# A minibinder against RNA pyrophosphohydrolase: mutations at the interface

An arginine on a β-strand of RNA pyrophosphohydrolase marked the site examined here, offering both a positive charge and a long aliphatic stem to a partner. Around it lay further basic residues, several glutamates and loops bearing hydrophobic side chains. The binder was a helical minibinder of 74 residues.

Target sequence: MSEHKGPTGAMVDPESLPYRPCVGLMVLNKAGLVWAGRRIVIPGDEMDGATQLWQMPQGGIDKGEDPAQAALRELYEETGMTSVSLLEEASDWINYDLPPHLMGLALKGKYRGQTQKWFAYRFEGDESEIAINPPPGGHTAEFDCWEWKPMADLPNLIVPFKRKVYEQVVATFRHLAA

Starting binder sequence: PPLPSSEALFERAKDLYRRVLQPGNTRAELDEIEREVDELERQVAEDGEDSEELLYTLEIIEMTREKLREHRQQ

Co-folded model of the target and the binder:
């Protein structure tokens, strides 16, 4: 069994590290399509469509913050959306590990990976409410454009090591698209 | 020298990814990209904050490494 040297020089079992708590948000329109933002990786020009990364909004839960409050905060900070109604809160948290060579090294060696609580919302507002580049409040832009996309497409549009997480999210919420 | 900001690391990761996607990279150019990716990953791991931006930077690094592996298998 391999052992890792932690930031303090002590040996750390990577499987003993905690997960970083996060929220994820699936926002559906009236047609049952899902909001996705294109992450700012290659500005302007796309050389290979398969390399575009489309992501649903997500972010960390602040210390002491309720997950439902974190979800609405992250949604606003990344997209400007406030005119949403809750459809469903997933009952389970979804874990994903950092790549094995980064456990105990990345993020000051604090985390094994992320754990995500997912919320599904219906967008009730006017699309002019959506603001991503720049987002409201001086927050750093994460996306350079957005689209409503079929839910089933999303696992193939996210970075590959998050694909299994997105498959689980789709399985949880696919009944909402009907 | 002072450690780069999380924003500078993120911009560097995007630059490296853009470079690995360019058609016609020579083996020497791919080797240089890999060396720069190794250095960038070390900087992120050594001085990285617990932030969404640095997590995104690590994701872009992994995407770049995947493209490098694809080139070596051709």
């Amino acid at each position: 069994m391999s052992e890792h040297k932690g930031p303090t020089g002590a040996m750390v079992d990577p499987e003993s590290l905690p997960y970083r708590p996060c929220v994820g948000l699936m926002v559906l329109n009236k047609a049952g399509l899902v909001w996705a933002g294109r992450r700012i990786v290659i500005p302007g020009d796309e050389m290979d469509g398969a390399t575009q990364l489309w992501q649903m909004p997500q972010g960390g839960i602040d210390k002491g913050e309720d997950p439902a409050q974190a979800a609405l905060r992250e949604l606003y900070e990344e997209t400007g959306m406030t005119s949403v109604s809750l459809l469903e809160e997933a009952s389970d948290w979804i874990n994903y590990d950092l790549p094995p060579h980064l456990m105990g090294l990345a993020l000051k060696g604090k985390y094994r990976g992320q754990t995500q609580k997912w919320f599904a919302y219906r967008f009730e507002g006017d699309e002019s409410e959506i603001a991503i580049n720049p987002p409201p409040g001086g927050h750093t832009a994460e996306f350079d454009c957005w689209e409503w996309k079929p839910m089933a497409d999303l696992p193939n549009l996210i970075v590959p090591f998050k694909r299994k997480v997105y498959e689980q999210v789709v399985a949880t919420f696919r009944h909402l698209a009907a | 020298p002072p450690l780069p900001s999380s924003e500078a690391l993120f911009e560097r990761a995007k630059d490296l990814y853009r470079r690995v996607l360019q058609p016609g990279n020579t083996r020497a150019e791919l080797d240089e990209i890999e060396r720069e990716v190794d250095e960038l990953e070390r900087q992120v791991a050594e001085d990285g904050e617990d932030s969404e931006e640095l997590l995104y930077t690590l994701e872009i690094i992994e995407m770049t490494r995947e493209k490098l592996r694809e080139h070596r298998q051709q």

All structures and binding effects were computed and would need to be confirmed by experiment. Each trial introduced mutations into the current lead, the best design up to that point, and was judged against it. Mutations always refer to the binder.

In the starting model, binder D50, in a loop, and E52, in helix 3, formed salt bridges with that arginine, target R20. Helix 3 continued past target L107, R39, F161 and K162. Helix 1 rested against target V41, I42 and T51, and helix 2 reached target H101 and L102.

## The charged contacts around target R20 and K162

In trial 1, R18A/D50S was predicted to preserve binding to the target. In helix 1, binder R18 had only grazed target I42, and alanine remained similarly peripheral. Serine at loop position 50 gave up the salt bridge to target R20 and lay against target L107 instead. The binder shifted, and its E52 also lost the salt bridge to R20, while its F10 met target I40. Such new contacts may have offset the lost charge pairs. The starting design remained the current lead.

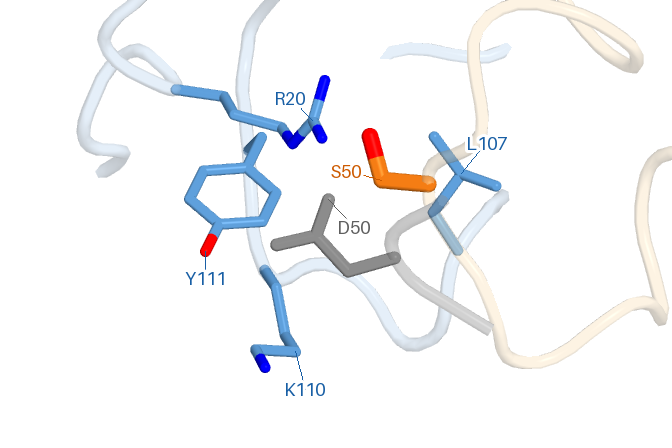
D50S is shown with target R20, L107, K110 and Y111, with the old side chain in gray, the new one in orange and target residues in blue. Only one of the repeated predictions is pictured each time, with dashes for its possible hydrogen bonds; the text goes by what most predictions agree on, which may be fewer bonds.

In trial 2, the effect of E59D/E62I on predicted binding was positive. In helix 3, binder E59 had contacted target F161 and paired with target K162. The shorter aspartate kept that salt bridge, hydrogen-bonded to target Y96 and touched target V159. Isoleucine at position 62 retained the glutamate's contact with F161 and added target P99. A branched hydrocarbon plausibly suited these nonpolar rings better than a carboxylate did, although the two contributions could not be separated. Both mutations were carried forward.

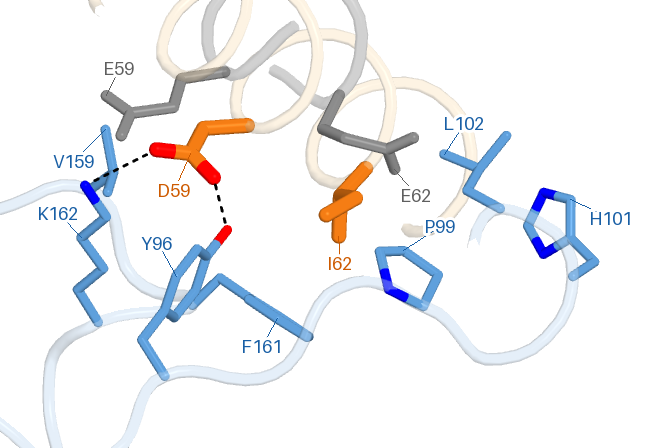
E59D and E62I are shown with target Y96, P99, V159, F161 and K162.

In trial 3, the predicted outcome of Y17N/D50N was a loss of binding. The ring of binder Y17, in helix 1, had lain against target I42 and T51, whereas asparagine scarcely reached target V41 and I42. Binder D50 made only glancing contacts in the current lead, and N50 formed a hydrogen bond to target R20. The binder moved, however, losing the bond from its D59 to target Y96 and bringing its E52 close to the like charge of target E74. Reduced nonpolar contact and this repulsion may have outweighed the new bonds. The mutations were discarded.

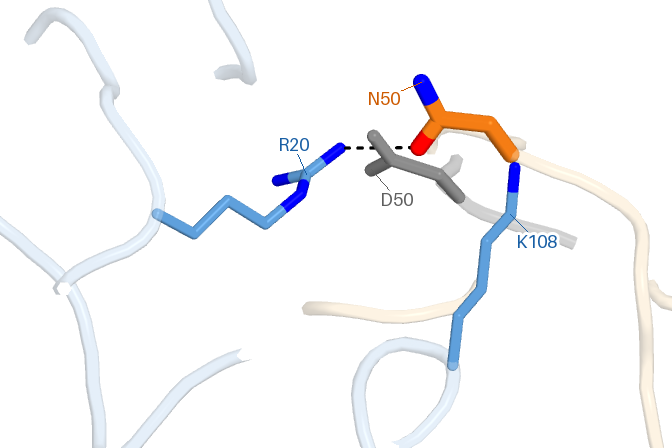
D50N is shown with target R20 and K108, with the old binder superimposed on the new pose.

In trial 4, F10W/E52I was predicted to loosen binding when engineered into the current lead. Binder F10, in helix 1, had contacted target I40, but the larger tryptophan lay against target T140 in a shifted pose. Binder E52 had paired with target R20 and hydrogen-bonded to target Q58 and Q114. Isoleucine could do neither and only skimmed target G59 and E142. A nonpolar side chain was probably a poor match for this polar patch, though the tryptophan may also have contributed. Neither mutation was kept.

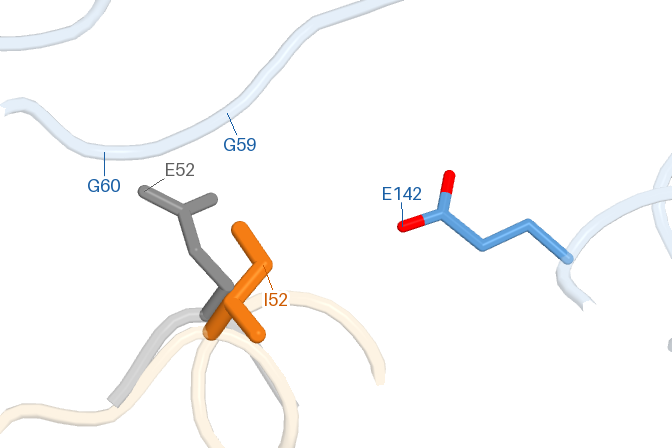
E52I is shown with target G59, G60 and E142, with the old binder superimposed on the new pose.

## Helix 3 along the target's strands and loops

In trial 5, the computed effect of F10Y/L55W on binding was positive. Tyrosine at position 10 added a hydroxyl to the ring and hydrogen-bonded to the backbone of target I40. Binder L55 had contacted only target L107, whereas tryptophan lay among target R20, L98, L107, Y111, G113 and Q114. The broad indole appeared to fill a pocket lined by hydrophobic groups and the stems of polar side chains. As the pose adjusted, binder V44 also formed a backbone hydrogen bond with target L107. The pair entered the current lead together, with their individual shares unresolved.

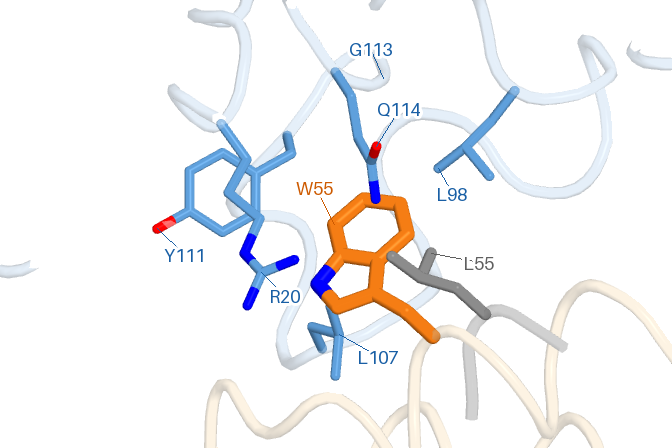
L55W is shown with target R20, L98, L107, Y111, G113 and Q114.

In trial 6, the outcome of E41Q/E53R was no real change in predicted binding. In helix 2, glutamine at position 41 stayed against target L102 but lost the glutamate's hydrogen bond to target H101. In helix 3, binder E53 had hardly reached target T140, while arginine lay against it and formed a salt bridge with target E142. The backbone bond from binder V44 to target L107 disappeared. Gains and losses may have cancelled, or the new charge pair may have been worth little in competition with water. The current lead was unchanged.

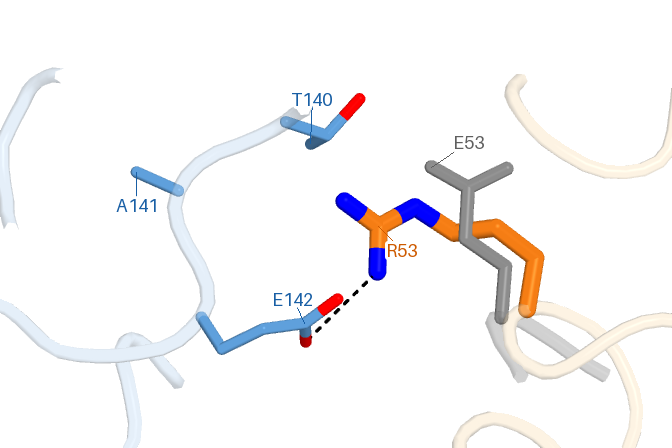
E53R is shown with target T140, A141 and E142.

In trial 7, W55L/I62A was predicted to loosen binding by a large margin. Leucine at position 55 kept contact with target L107 and Q114 but no longer engaged target R20, L98, Y111 or G113. Binder I62 had spanned target P99, L102 and F161, of which alanine reached only F161. Both mutations removed nonpolar bulk from helix 3, which probably left the two patches underfilled. The loss could not be assigned to either alone, and W55 and I62 were retained.

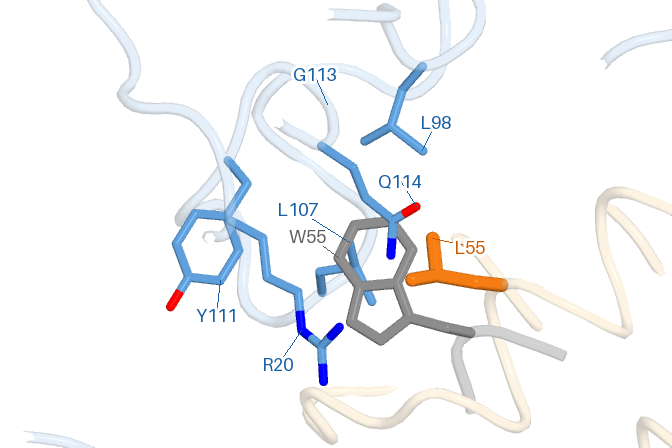
W55L is shown with target R20, L98, L107, Y111, G113 and Q114.

In trial 8, the effect of D47T/M63W on modelled binding was neutral. Aspartate and threonine at loop position 47 each only brushed target K108. In helix 3, binder M63 had contacted target L53 and V159, and tryptophan extended this to target T51 and P160. The larger ring was thus accommodated, but the wider contact brought no evident benefit. The mutations were not adopted.

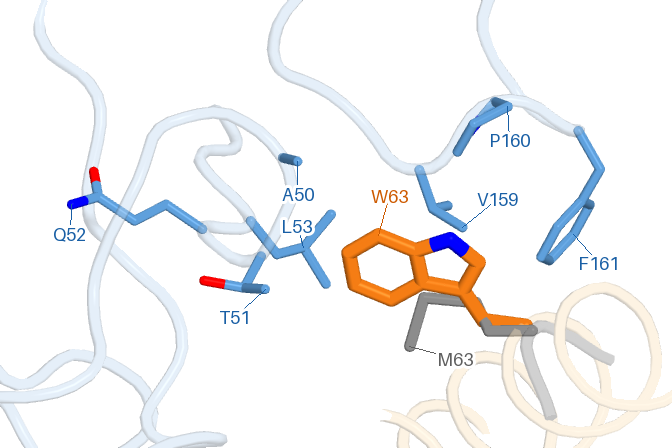
M63W is shown with target T51, L53, V159, P160 and F161.

In trial 9, the outcome of W55E/D59E was a predicted loss of binding. Glutamate at position 55 exchanged the indole's packing for a salt bridge with target R20 and hydrogen bonds to target Q58 and Q114. Binder E52 meanwhile lost its own bridge to R20 and approached target E78 and E142, both of like charge. At position 59, glutamate reproduced the contacts that aspartate made in the current lead, pairing with target R39 and K162 and touching target F161. Position 55 was therefore the likelier cause, with the new acid apparently competing with E52 while vacating the pocket. The pair was discarded.

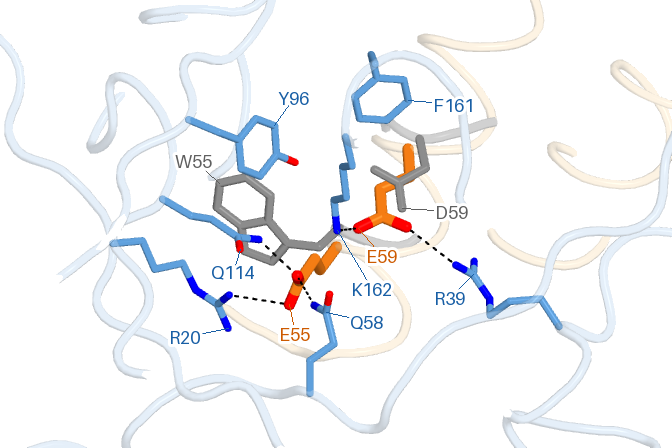
W55E and D59E are shown with target R20, R39, Q58, Q114, F161 and K162.

## Helices 2 and 3 beside the target's loops and R20

In trial 10, V44M/E53I was predicted to preserve the binding of the current lead. Binder V44, in helix 2, had bonded through its backbone to target L107, whereas methionine only grazed target L107 and K108. Isoleucine at position 53 lost the glutamate's faint contact with target T140 and found no stable partner. Neither original interaction appeared essential, in keeping with trial 6. The current lead was retained.

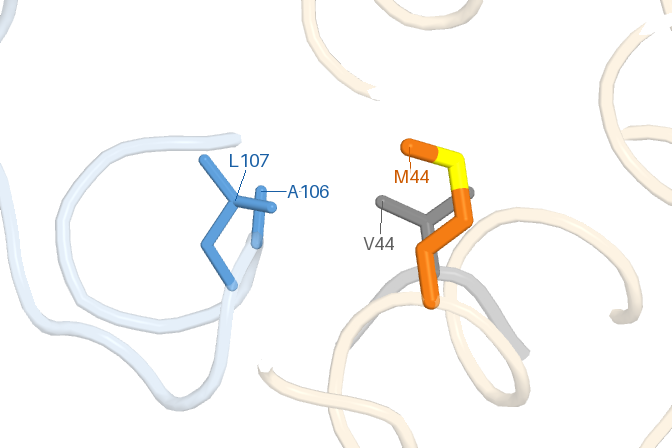
V44M is shown with target A106 and L107.

In trial 11, the predicted effect of E46Q/R65G on binding was neutral. Both glutamate and glutamine at position 46, in helix 2, made only marginal contact with target K108. Binder R65, in helix 3, had lightly touched target H101, and glycine made no lasting contact. These positions seemed to contribute little to the interface, although glycine generally carries a cost in helix stability. Neither mutation was carried forward.

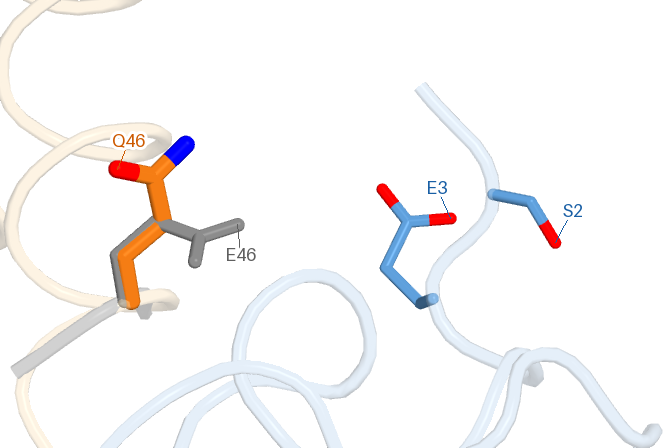
E46Q is shown with target S2 and E3.

In trial 12, the computed outcome of E52D/R65A was a loss of binding. Aspartate at position 52 kept the salt bridge to target R20, the contact with target G59 and the hydrogen bond to the backbone of target G60. It lay near target E78, however, as well as target E74, which the glutamate had already approached. Alanine at position 65 lost only the light touch on target H101. Because glycine had been tolerated there, the likelier explanation was greater repulsion around the shorter acid, though D52 was not tested alone. The mutations were rejected.

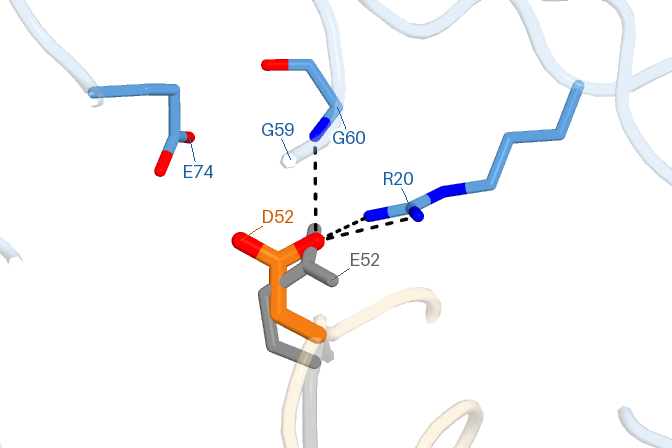
E52D is shown with target R20, G59, G60 and E74.

In trial 13, E46Q/E66D was expected, from its model, to preserve binding. Binder Q46 again only skirted target K108. Shortening binder E66, in helix 3, removed a tenuous contact with target F161. The backbone bonds from binder V44 and A45 to target L107 and K108 were also lost, without an evident penalty. Both mutated positions appeared peripheral, and the current lead stood.

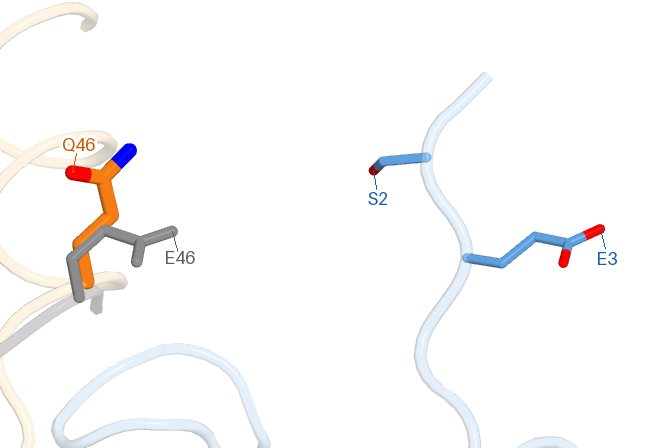
E46Q is shown with target S2 and E3.

## The middle of helix 3 and the loops that flank it

In trial 14, the effect of I60N/M63L on predicted binding was positive. Binder I60 had scarcely touched target R39, whereas asparagine hydrogen-bonded to the backbone of target V41. Leucine at position 63 kept the methionine's contacts with target L53 and V159 and added target F161. Binder K14 also came to lie along target I40, I42 and P43. The amide plausibly satisfied an available backbone group while leucine fitted the hydrophobic patch, but neither effect was isolated. Both mutations joined the current lead.

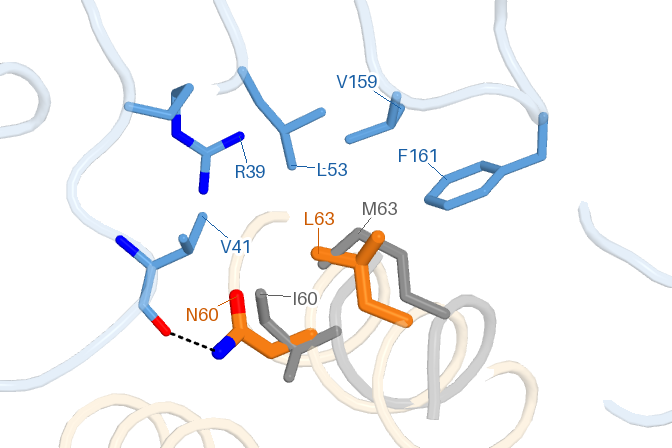
I60N and M63L are shown with target R39, V41, L53, V159 and F161.

In trial 15, the outcome of D47Q/L58I was no appreciable change in modelled binding. Glutamine at position 47, like aspartate, only brushed target L107 and K108. Binder L58 had rested against target A106, while the β-branched isoleucine made just faint contact with target L98 and A106. Elsewhere, binder R18 formed a salt bridge with target E46, and binder D50 lost a hydrogen bond to target Y111. These small exchanges may have balanced, and the mutations were not kept.

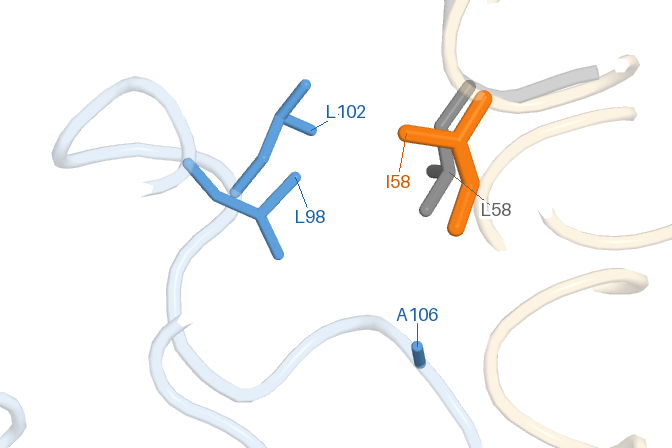
L58I is shown with target L98, L102 and A106.

## The interface as a whole

The best design was that of trial 14, which carried F10Y/L55W/E59D/I60N/E62I/M63L. It was predicted to bind far better than the starting design, with a confidently modelled interface.

Final binder sequence: PPLPSSEALYERAKDLYRRVLQPGNTRAELDEIEREVDELERQVAEDGEDSEELWYTLDNIILTREKLREHRQQ

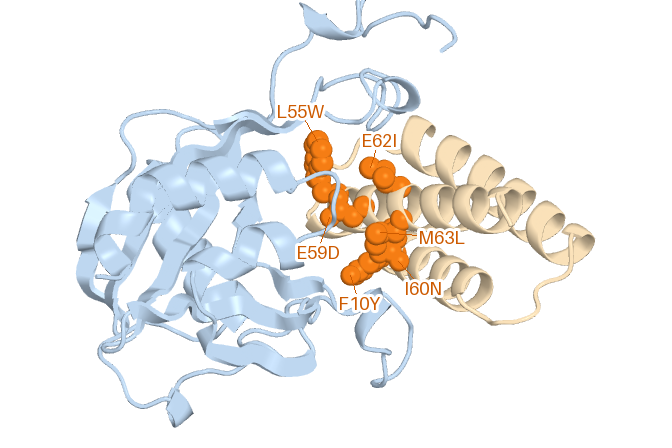
The whole final complex is shown with the target in pale blue, the binder in pale orange and the side chains that differ from the start as orange spheres.

Although mutations were always tested in pairs, the predictions favored a consistent arrangement, with helix 3 carrying most of the interface. Its nonpolar contacts came from a large aromatic at position 55, between target R20, L98, L107 and Y111, and from branched hydrophobic residues at 62 and 63, around target F161. The favored polar groups were glutamate at 52 for target R20, an acid at 59 for target R39 and K162, and asparagine at 60 for the backbone of target V41. In helix 1, tyrosines at 10 and 17 and the stem of K14 engaged the target loop from I40 to P43.

Binder positions 46, 47, 53, 65 and 66 appeared permissive, and extra bulk at 63 offered no predicted gain. The predictions argued against shrinking the side chains at 17, 55 and 62, placing an acid at 55, or making 52 nonpolar. They favored a carboxylate that reached target R20 while staying as clear as possible of target E74 and E78.